Nanobody substitutions against a bacterial methylated-DNA--protein-cysteine methyltransferase

The target, a bacterial methylated-DNA--protein-cysteine methyltransferase: MYYNYLPSPLGLIEIAANEQGLTAVSFCTAATQPCSEQPLLLAAKTQLAAYFGKELTEFDLPLAASGTAFQQQVWRALTGVPYGRTASYRDIAIAIANPKGVRAVGLANSKNPLAIIVPCHRVIGANGTLTGYAGGLDKKAWLLQHEEVTGLKW

The starting binder, a nanobody (VHH): EVQLLESGGGLVQPGGSLRLSCAASGFPMQYYAMSWVRQAPGKGPEWVSGINTNGGTTYYADSVKGRFTISRDNSKNTLYLQMNSLRAEDTAVYYCAKTVRGYGDGWKVLYRGQGTLVTVSS

Here is the predicted structure of the unmutated complex.
């Protein structure tokens, strides 16, 4: 497991990778792992820095997060929600052909190990309400405002 | 040291074809989206085409759609541009570029090469 760190407007971000791809993007308070110059981590830092600078709207990085088959299905569907757009939990449930699985989708969304890159922050309640985010609702709100999403109930 | 070395330019008649190549070194090209940018005499730079990291998605400026094809071979760290049905207005220096994907047709250039001259003239 290789690690590196990126300062951001949301605080310090820890980025983790293995030989296959990125395994985690997490908000943290301090660096606890040695920094690696592994090329994928450097590419991820470049793309995340460009995202925060409003110069990137579409991530293009290999992902290798661990999870159940259902979690993987949900996380893949999340990548289909475009920058500046949102989806409901029901929209995601329909996209994975499990329209009755809205609660389970919500749980899988909250377990997303790849903040920002897998855009769980773009999934909201059907009435435009913010619900659950691993980094806290203030970070979810910040990310949506950064992407210039409109029509949300704060 | 990052290097992008373009080749394949030259003089060609209208309606002709050329294939440009770009040899990348000093970075693992497989982790970066890549683009071709051109600059015609007396004009500013124009983004021409882009390609995502694995080559699965390609993008083209309207001026070249249907005539140009971008591709990459990550095993050779090489980017290509096949240019068909060339026109006088395609005359430019063509640059290979390491890029990130932005808004719409907005691609941020991180690094670009020295370029290769394409002249389309009868």
């Amino acid at each position: 497991m290789y690690y590196n760190y990126l300062p951001s407007p949301l605080g310090l971000i820890e980025i983790a990778a293995n030989e296959q791809g990125l395994t985690a993007v997490s908000f943290c308070t301090a660096a606890t792992q040695p920094c690696s110059e592994q090329p994928l981590l450097l590419a991820a830092k470049t793309q995340l820095a460009a995202y925060f600078g409003k110069e990137l709207t579409e991530f293009d990085l290999p992902l290798a997060a661990s999870g159940t088959a259902f979690q993987q299905q949900v996380w893949r569907a999340l990548t289909g929600v475009p920058y500046g757009r949102t989806a409901s939990y029901r929209d995601i449930a329909i996209a994975i052909a499990n329209p009755k699985g809205v609660r389970a989708v919500g749980l899988a969304n909250s377990k997303n190990p790849l903040a920002i890159i897998v855009p769980c922050h773009r999934v909201i309640g059907a009435n435009g309400t913010l619900t659950g985010y691993a980094g806290g609702l203030d970070k979810k709100a910040w990310l949506l405002q950064h992407e210039e999403v409109t029509g949300l109930k704060w | 040291e990052v290097q992008l070395l373009e080749s394949g330019g030259g003089l060609v008649q209208p309606g002709g074809s050329l294939r440009l190549s770009c040899a990348a070194s000093g970075f693992p090209m497989q982790y970066y989206a890549m683009s071709w940018v051109r600059q015609a005499p007396g004009k500013g730079p124009e983004w021409v085409s882009g390609i995502n990291t694995n080559g699965g998605t390609t993008y083209y400026a309207d001026s070249v759609k249907g005539r140009f094809t971008i591709s990459r071979d990550n095993s050779k760290n090489t980017l290509y541009l096949q240019m068909n049905s060339l026109r006088a207005e395609d005359t430019a220096v063509y640059y290979c570029a390491k890029t990130v994907r932005g808004y719409g047709d907005g691609w941020k250039v991180l690094y670009r090469g020295q370029g290769t001259l394409v002249t389309v003239s009868s």

The target site includes a helical stretch carrying P39, L40, A43, T46 and A50, and a loop from K54 to P62 that holds hydrophobic L56 among acidic E55, E58 and D60. Target Y83 and E148 lie nearby. At the start, the binder's CDR1 mainly meets the helix, CDR2 meets target D60, and CDR3 follows the loop. Numbering is sequential along each chain, with no antibody scheme applied. All structures here are computed models, and the outcomes are predictions drawn from them, not measurements.

1. Q: Binder R101, in CDR3, forms a backbone-to-backbone hydrogen bond with target T57 and a salt bridge with target E58. What does R101E do? A: It is predicted to be deleterious, and the mutant cannot be placed reliably on the target. Glutamate probably gives up arginine's contact with E58 while bringing negative charge to an acidic loop.

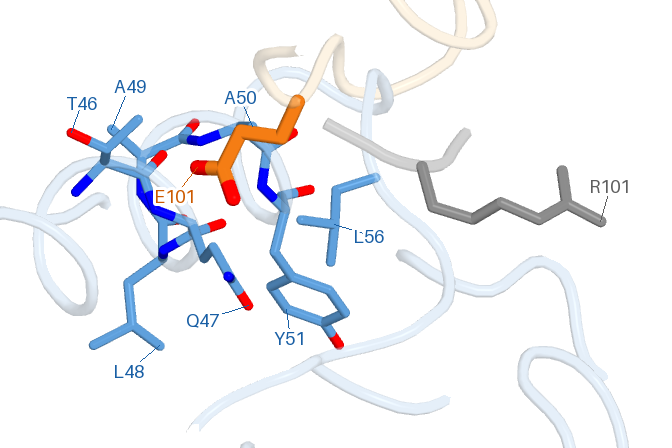
R101E laid onto the starting pose near target Q47, A50 and L56, with the old side chain gray, the new one orange and target residues blue. Only one of the repeated predictions is pictured each time, with dashes for its possible hydrogen bonds; some don't hold up in repeat predictions, and the text doesn't count them.

2. Q: Binder Y32, in CDR1, rests against target A43. How does Y32W fare? A: The substitution is predicted to be neutral and is not kept. Tryptophan holds A43 and reaches target T46, while binder V100 loses contact with target L56. A larger aromatic ring seems to fit, with gain and loss perhaps cancelling.

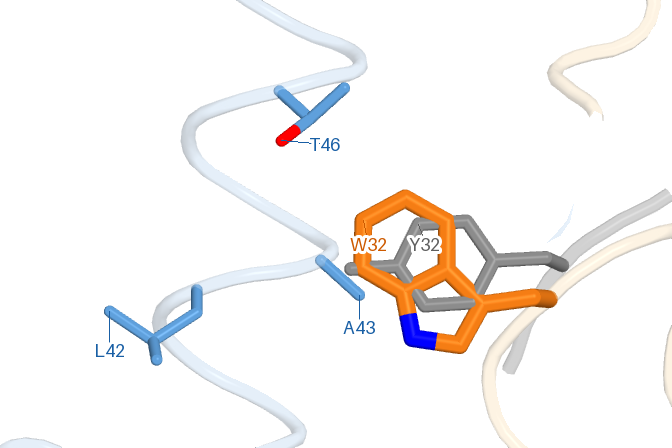
Y32W beside target L42, A43 and T46.

3. Q: Binder T53, in CDR2, lies against target D60 and hydrogen-bonds to it through both backbone and side chain. What follows from T53Q? A: The modelled interface deteriorates, leaving no dependable pose. Glutamine can also donate hydrogen bonds, but is probably too long to reproduce the geometry of threonine's hydroxyl.

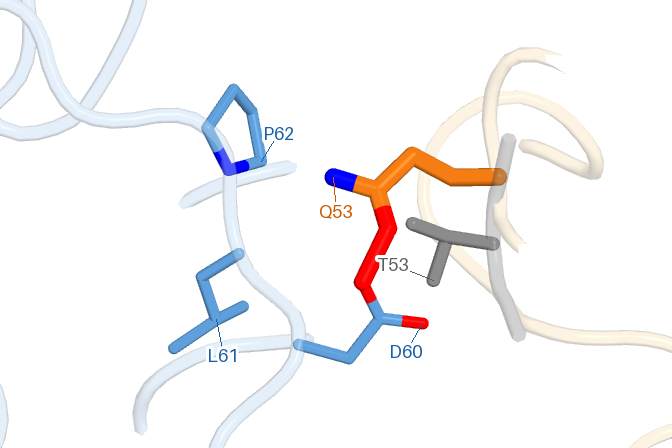
T53Q with target D60, L61 and P62.

4. Q: Binder Y31, in CDR1, nestles against target P39, L40, A43 and P62. What is the effect of Y31V? A: The prediction is deleterious, with the binder's placement uncertain. Valine is hydrophobic, but likely too short to span this nonpolar patch.

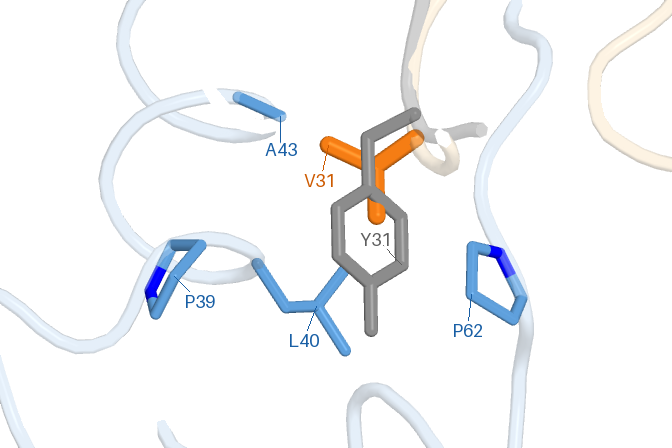
Y31V among target P39, L40, A43 and P62.

5. Q: What if the same tyrosine, covering that patch, becomes a larger aromatic through Y31W? A: The modelled interface deteriorates, and no convincing arrangement emerges. More ring surface does not appear to be enough, and the indole may have the wrong shape for the space.

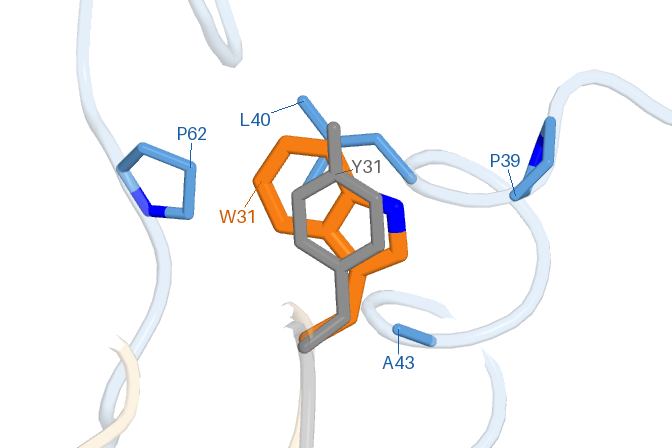
Y31W with target P39, L40, A43 and P62.

6. Q: Binder V100, in CDR3, leans on target L56, next to acidic E55. How does V100K compare with the running best? A: It is predicted to be deleterious and yields no trustworthy pose. The likely cost is placing a charge against leucine, which nearby acids apparently do not repay.

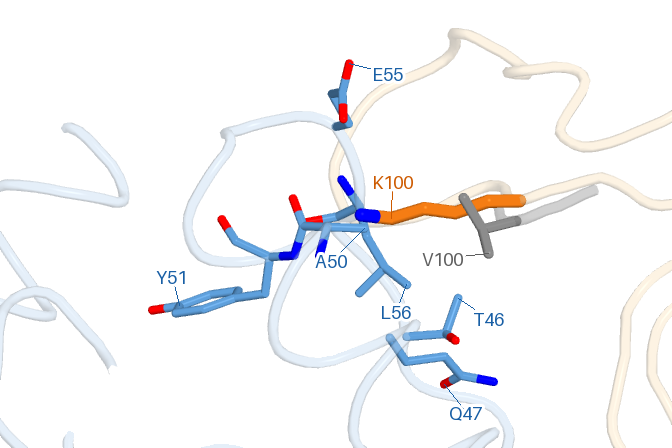
V100K overlaid on the starting pose, near target A50, E55 and L56.

7. Q: In CDR1, binder P28 touches target P39, and binder Y31 covers target P39, L40, A43 and P62. What does P28I/Y31N do? A: The modelled interface deteriorates, and the new contacts cannot be assigned. Losing proline may loosen the loop, and asparagine offers little nonpolar surface, but this mutant cannot separate the effects.

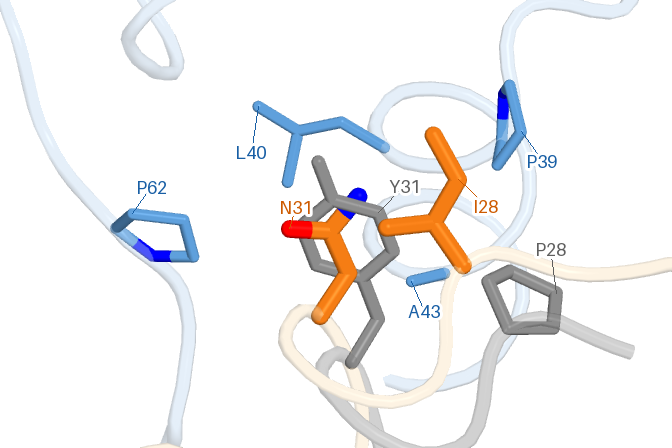
P28I/Y31N beside target P39, L40, A43 and P62.

8. Q: Y31F removes the hydroxyl from the binder ring lying on target P39, L40, A43 and P62. What is the result? A: This substitution is predicted to be deleterious, with no well-defined pose. Since valine and tryptophan also fare worse, the position seems to favor tyrosine specifically. The contacts do not explain why, as its hydroxyl shows no hydrogen bond to the target.

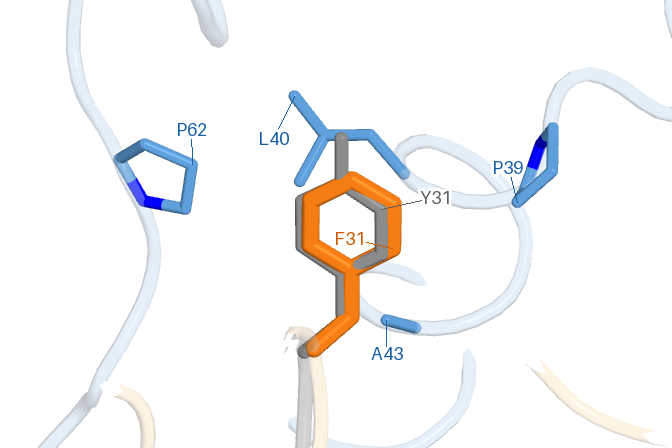
Y31F among target P39, L40, A43 and P62.

9. Q: Binder L110, in CDR3, only grazes target T46. What comes of L110Q? A: The modelled interface deteriorates, and the binder's position becomes doubtful. So faint a contact hardly accounts for this; leucine may instead help support the shape of CDR3.

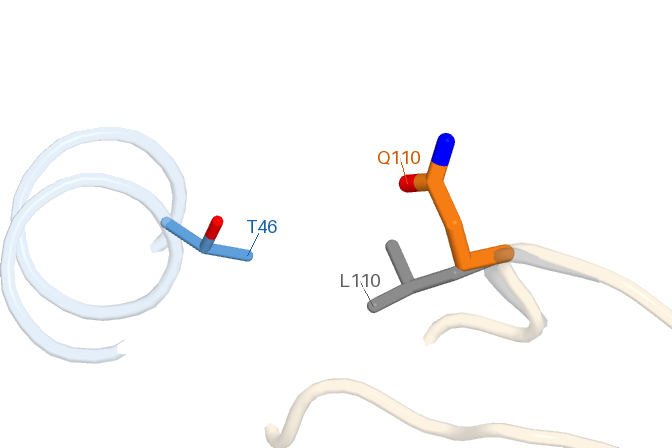
L110Q laid onto the starting pose beside target T46.

10. Q: Binder N52, in CDR2, makes marginal contact with target D60. How does N52S fare? A: It is predicted to be neutral and is not carried forward. Serine brushes D60 just as lightly, suggesting that either small polar residue serves here.

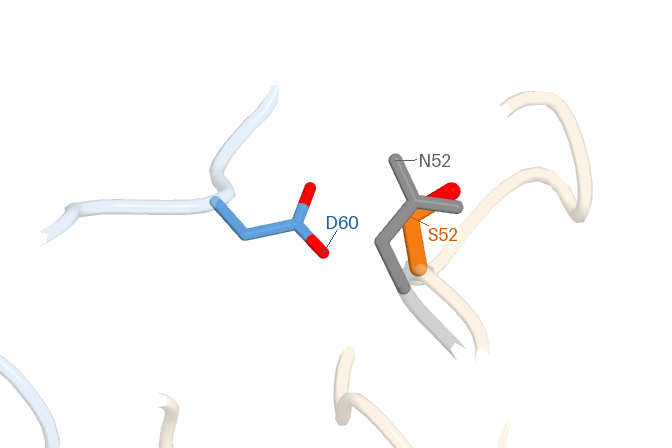
N52S next to target D60.

11. Q: V100F puts an aromatic ring where the binder's valine meets target L56. What happens? A: The outcome is predicted to be deleterious, and the complex has no reliable geometry. Phenylalanine preserves the nonpolar character, so its bulk or rigid shape is the probable difficulty.

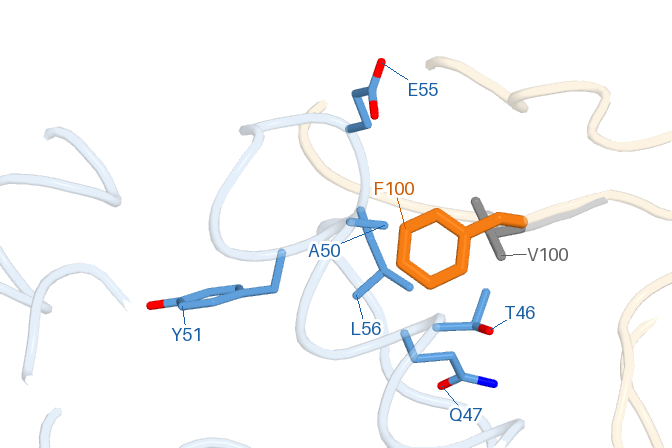
V100F superimposed on the starting pose, with target Q47, A50 and L56.

12. Q: What about V100Q, which offers target L56 a flexible, uncharged amide in place of valine? A: The modelled interface deteriorates, without a credible pose. Taken with lysine and phenylalanine, this suggests a preference for an aliphatic side chain. The starting design is still the running best.

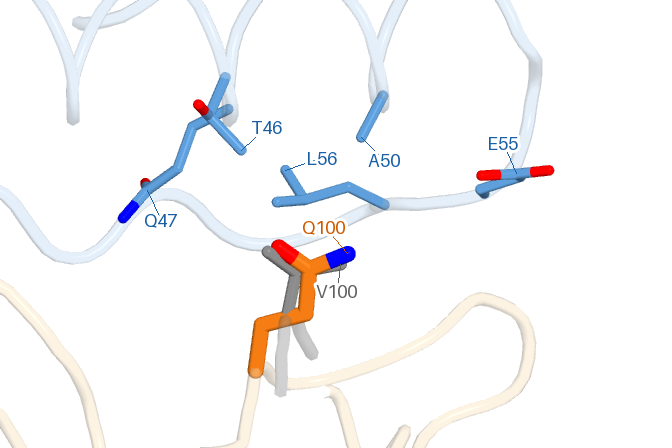
V100Q near target Q47, A50 and L56.

13. Q: Binder A33, in CDR1, has no consistent contact with the target. What does A33R do? A: It is predicted to be beneficial, and the mutant becomes the running best. Arginine lies against target E58 and D60, forms salt bridges with them and hydrogen-bonds to the E58 backbone. Its length and positive charge appear to engage acids that alanine cannot reach, outweighing the loss of the salt bridge between binder K108 and target E55.

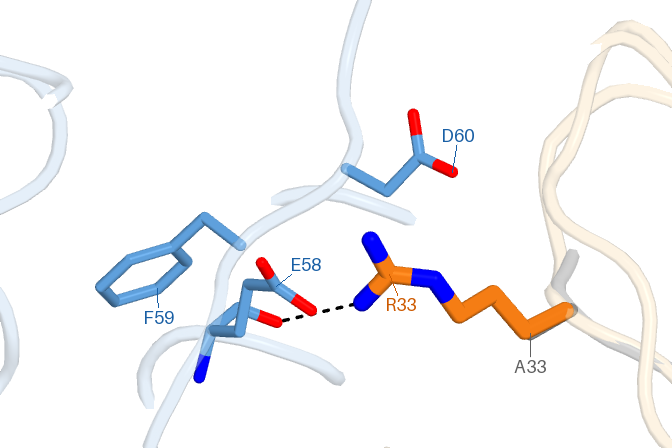
A33R with target E58, F59 and D60.

14. Q: With A33R in place, binder Q30 in CDR1 makes no lasting target contact, and binder V100 touches target A50 and L56. How does Q30R/V100L compare? A: The modelled interface improves, and both substitutions join the running best. R30 has no stable partner on the target either, while L100 rests on L56 but not A50. Binder K108 regains its salt bridge with target E55, and binder Y32 loses a contact with target T46. Leucine may fit better, or arginine may complement the site's negative charge from a distance, but neither can be credited alone.

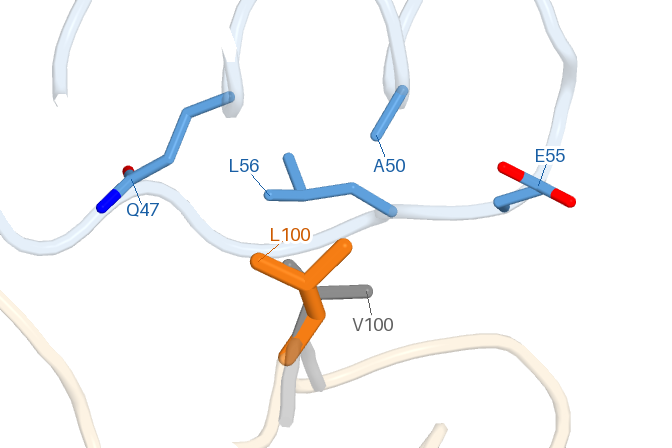
V100L beside target Q47, A50, E55 and L56.

15. Q: Binder L100 now sits against target L56. What is the effect of L100D? A: It is predicted to be strongly deleterious, and no secure placement is found. Aspartate probably both removes the nonpolar contact and sets a negative charge near target E55.

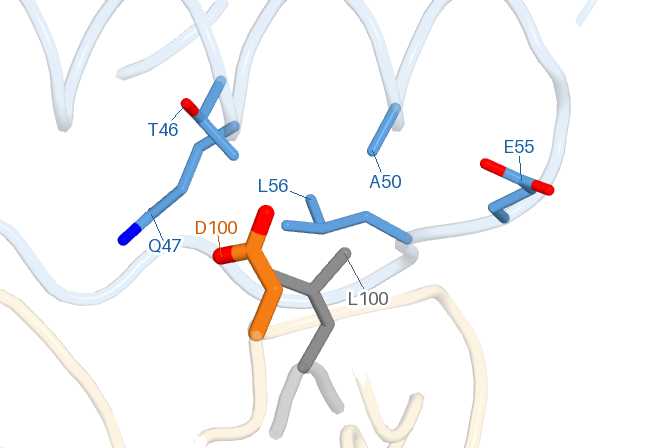
L100D laid onto the running best's pose, near target A50, E55 and L56.

16. Q: Binder Y32 still contacts target A43. What follows from Y32I? A: The modelled interface deteriorates sharply, leaving the pose unresolved. Because tryptophan is tolerated in the starting design, the position likely needs a broad aromatic face, which branched isoleucine lacks.

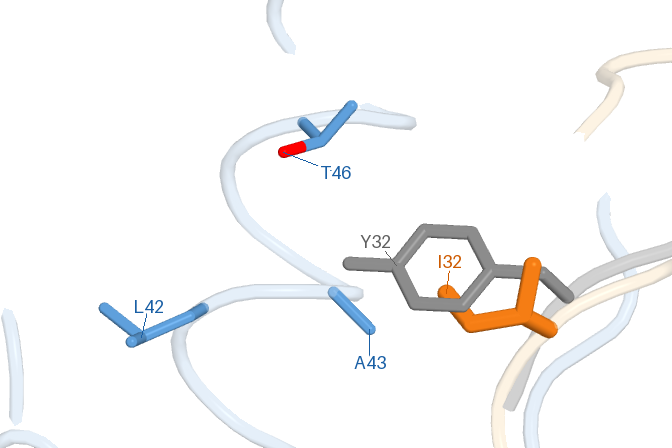
Y32I with target L42, A43 and T46.

17. Q: Binder Y103, in CDR3, lies against target K54, T57 and Y83 and hydrogen-bonds to Y83. How does Y103R fare? A: The substitution is predicted to be beneficial and enters the running best. Arginine stays against T57 and Y83 and adds a salt bridge to target E148, giving up the K54 contact and the hydrogen bond. Its long side chain seems to replace much of the ring's packing while delivering a charge to another acid.

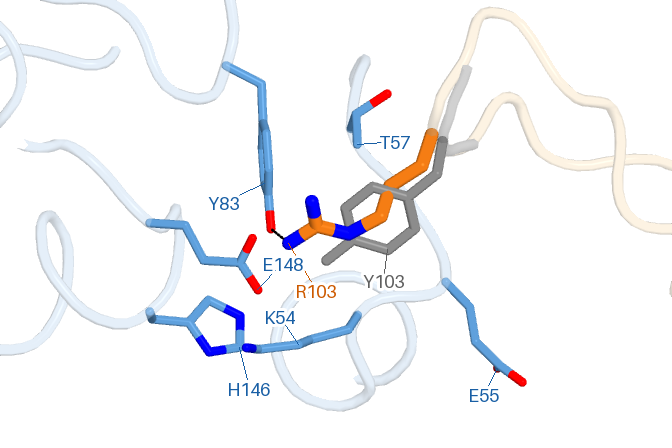
Y103R among target K54, T57, Y83 and E148.

18. Q: In the running best, binder R101 pairs its backbone with that of target T57 and rests on target E58. What does R101A do? A: It is predicted to be strongly deleterious and is not kept. The backbone hydrogen bond survives, but the E58 contact disappears, and binder R33 loses its hydrogen bond to the E58 backbone. As glutamate also fares worse here, the arginine side chain itself appears to matter, perhaps by steadying the contacts around E58.

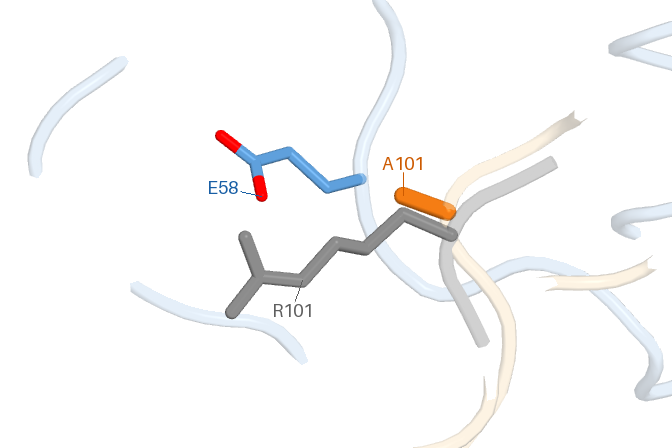
R101A beside target E58.

The best design overall carries Q30R/A33R/V100L/Y103R. It is predicted to be far better than the start, and its interface is modelled with confidence.

Its sequence: EVQLLESGGGLVQPGGSLRLSCAASGFPMRYYRMSWVRQAPGKGPEWVSGINTNGGTTYYADSVKGRFTISRDNSKNTLYLQMNSLRAEDTAVYYCAKTLRGRGDGWKVLYRGQGTLVTVSS

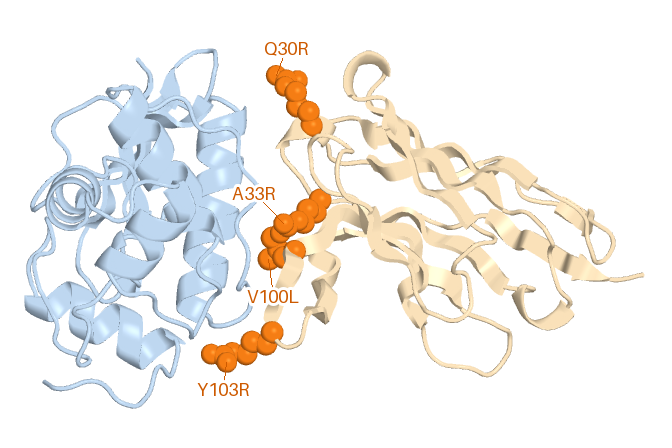
The whole final complex, with the target pale blue, the binder pale orange and side chains that differ from the start as orange spheres.

On the target's helical patch, the predictions favor aromatic residues in CDR1: tyrosine specifically at binder position 31, and tyrosine or tryptophan at 32. Against target L56, they favor a moderately sized aliphatic residue at binder position 100, either valine or leucine, although leucine's predicted benefit is seen only together with Q30R.

Around the target's acids, the predictions favor long, positive side chains: binder R33 for target E58 and D60, binder R101 for target E58, and binder R103 for target E148. Binder K108 also pairs with target E55 in the final model. Close hydrogen bonds complete the interface, from binder T53 to target D60 and from the backbone of binder R101 and G102 to target T57.

The substitutions to avoid, by these predictions, are charged, polar or aromatic residues at binder position 100, isoleucine at 32, glutamate or alanine at 101, and glutamine at 53 or 110. Positive charge appears useful where it can reach a target acid, but not where it displaces the nonpolar contact with target L56.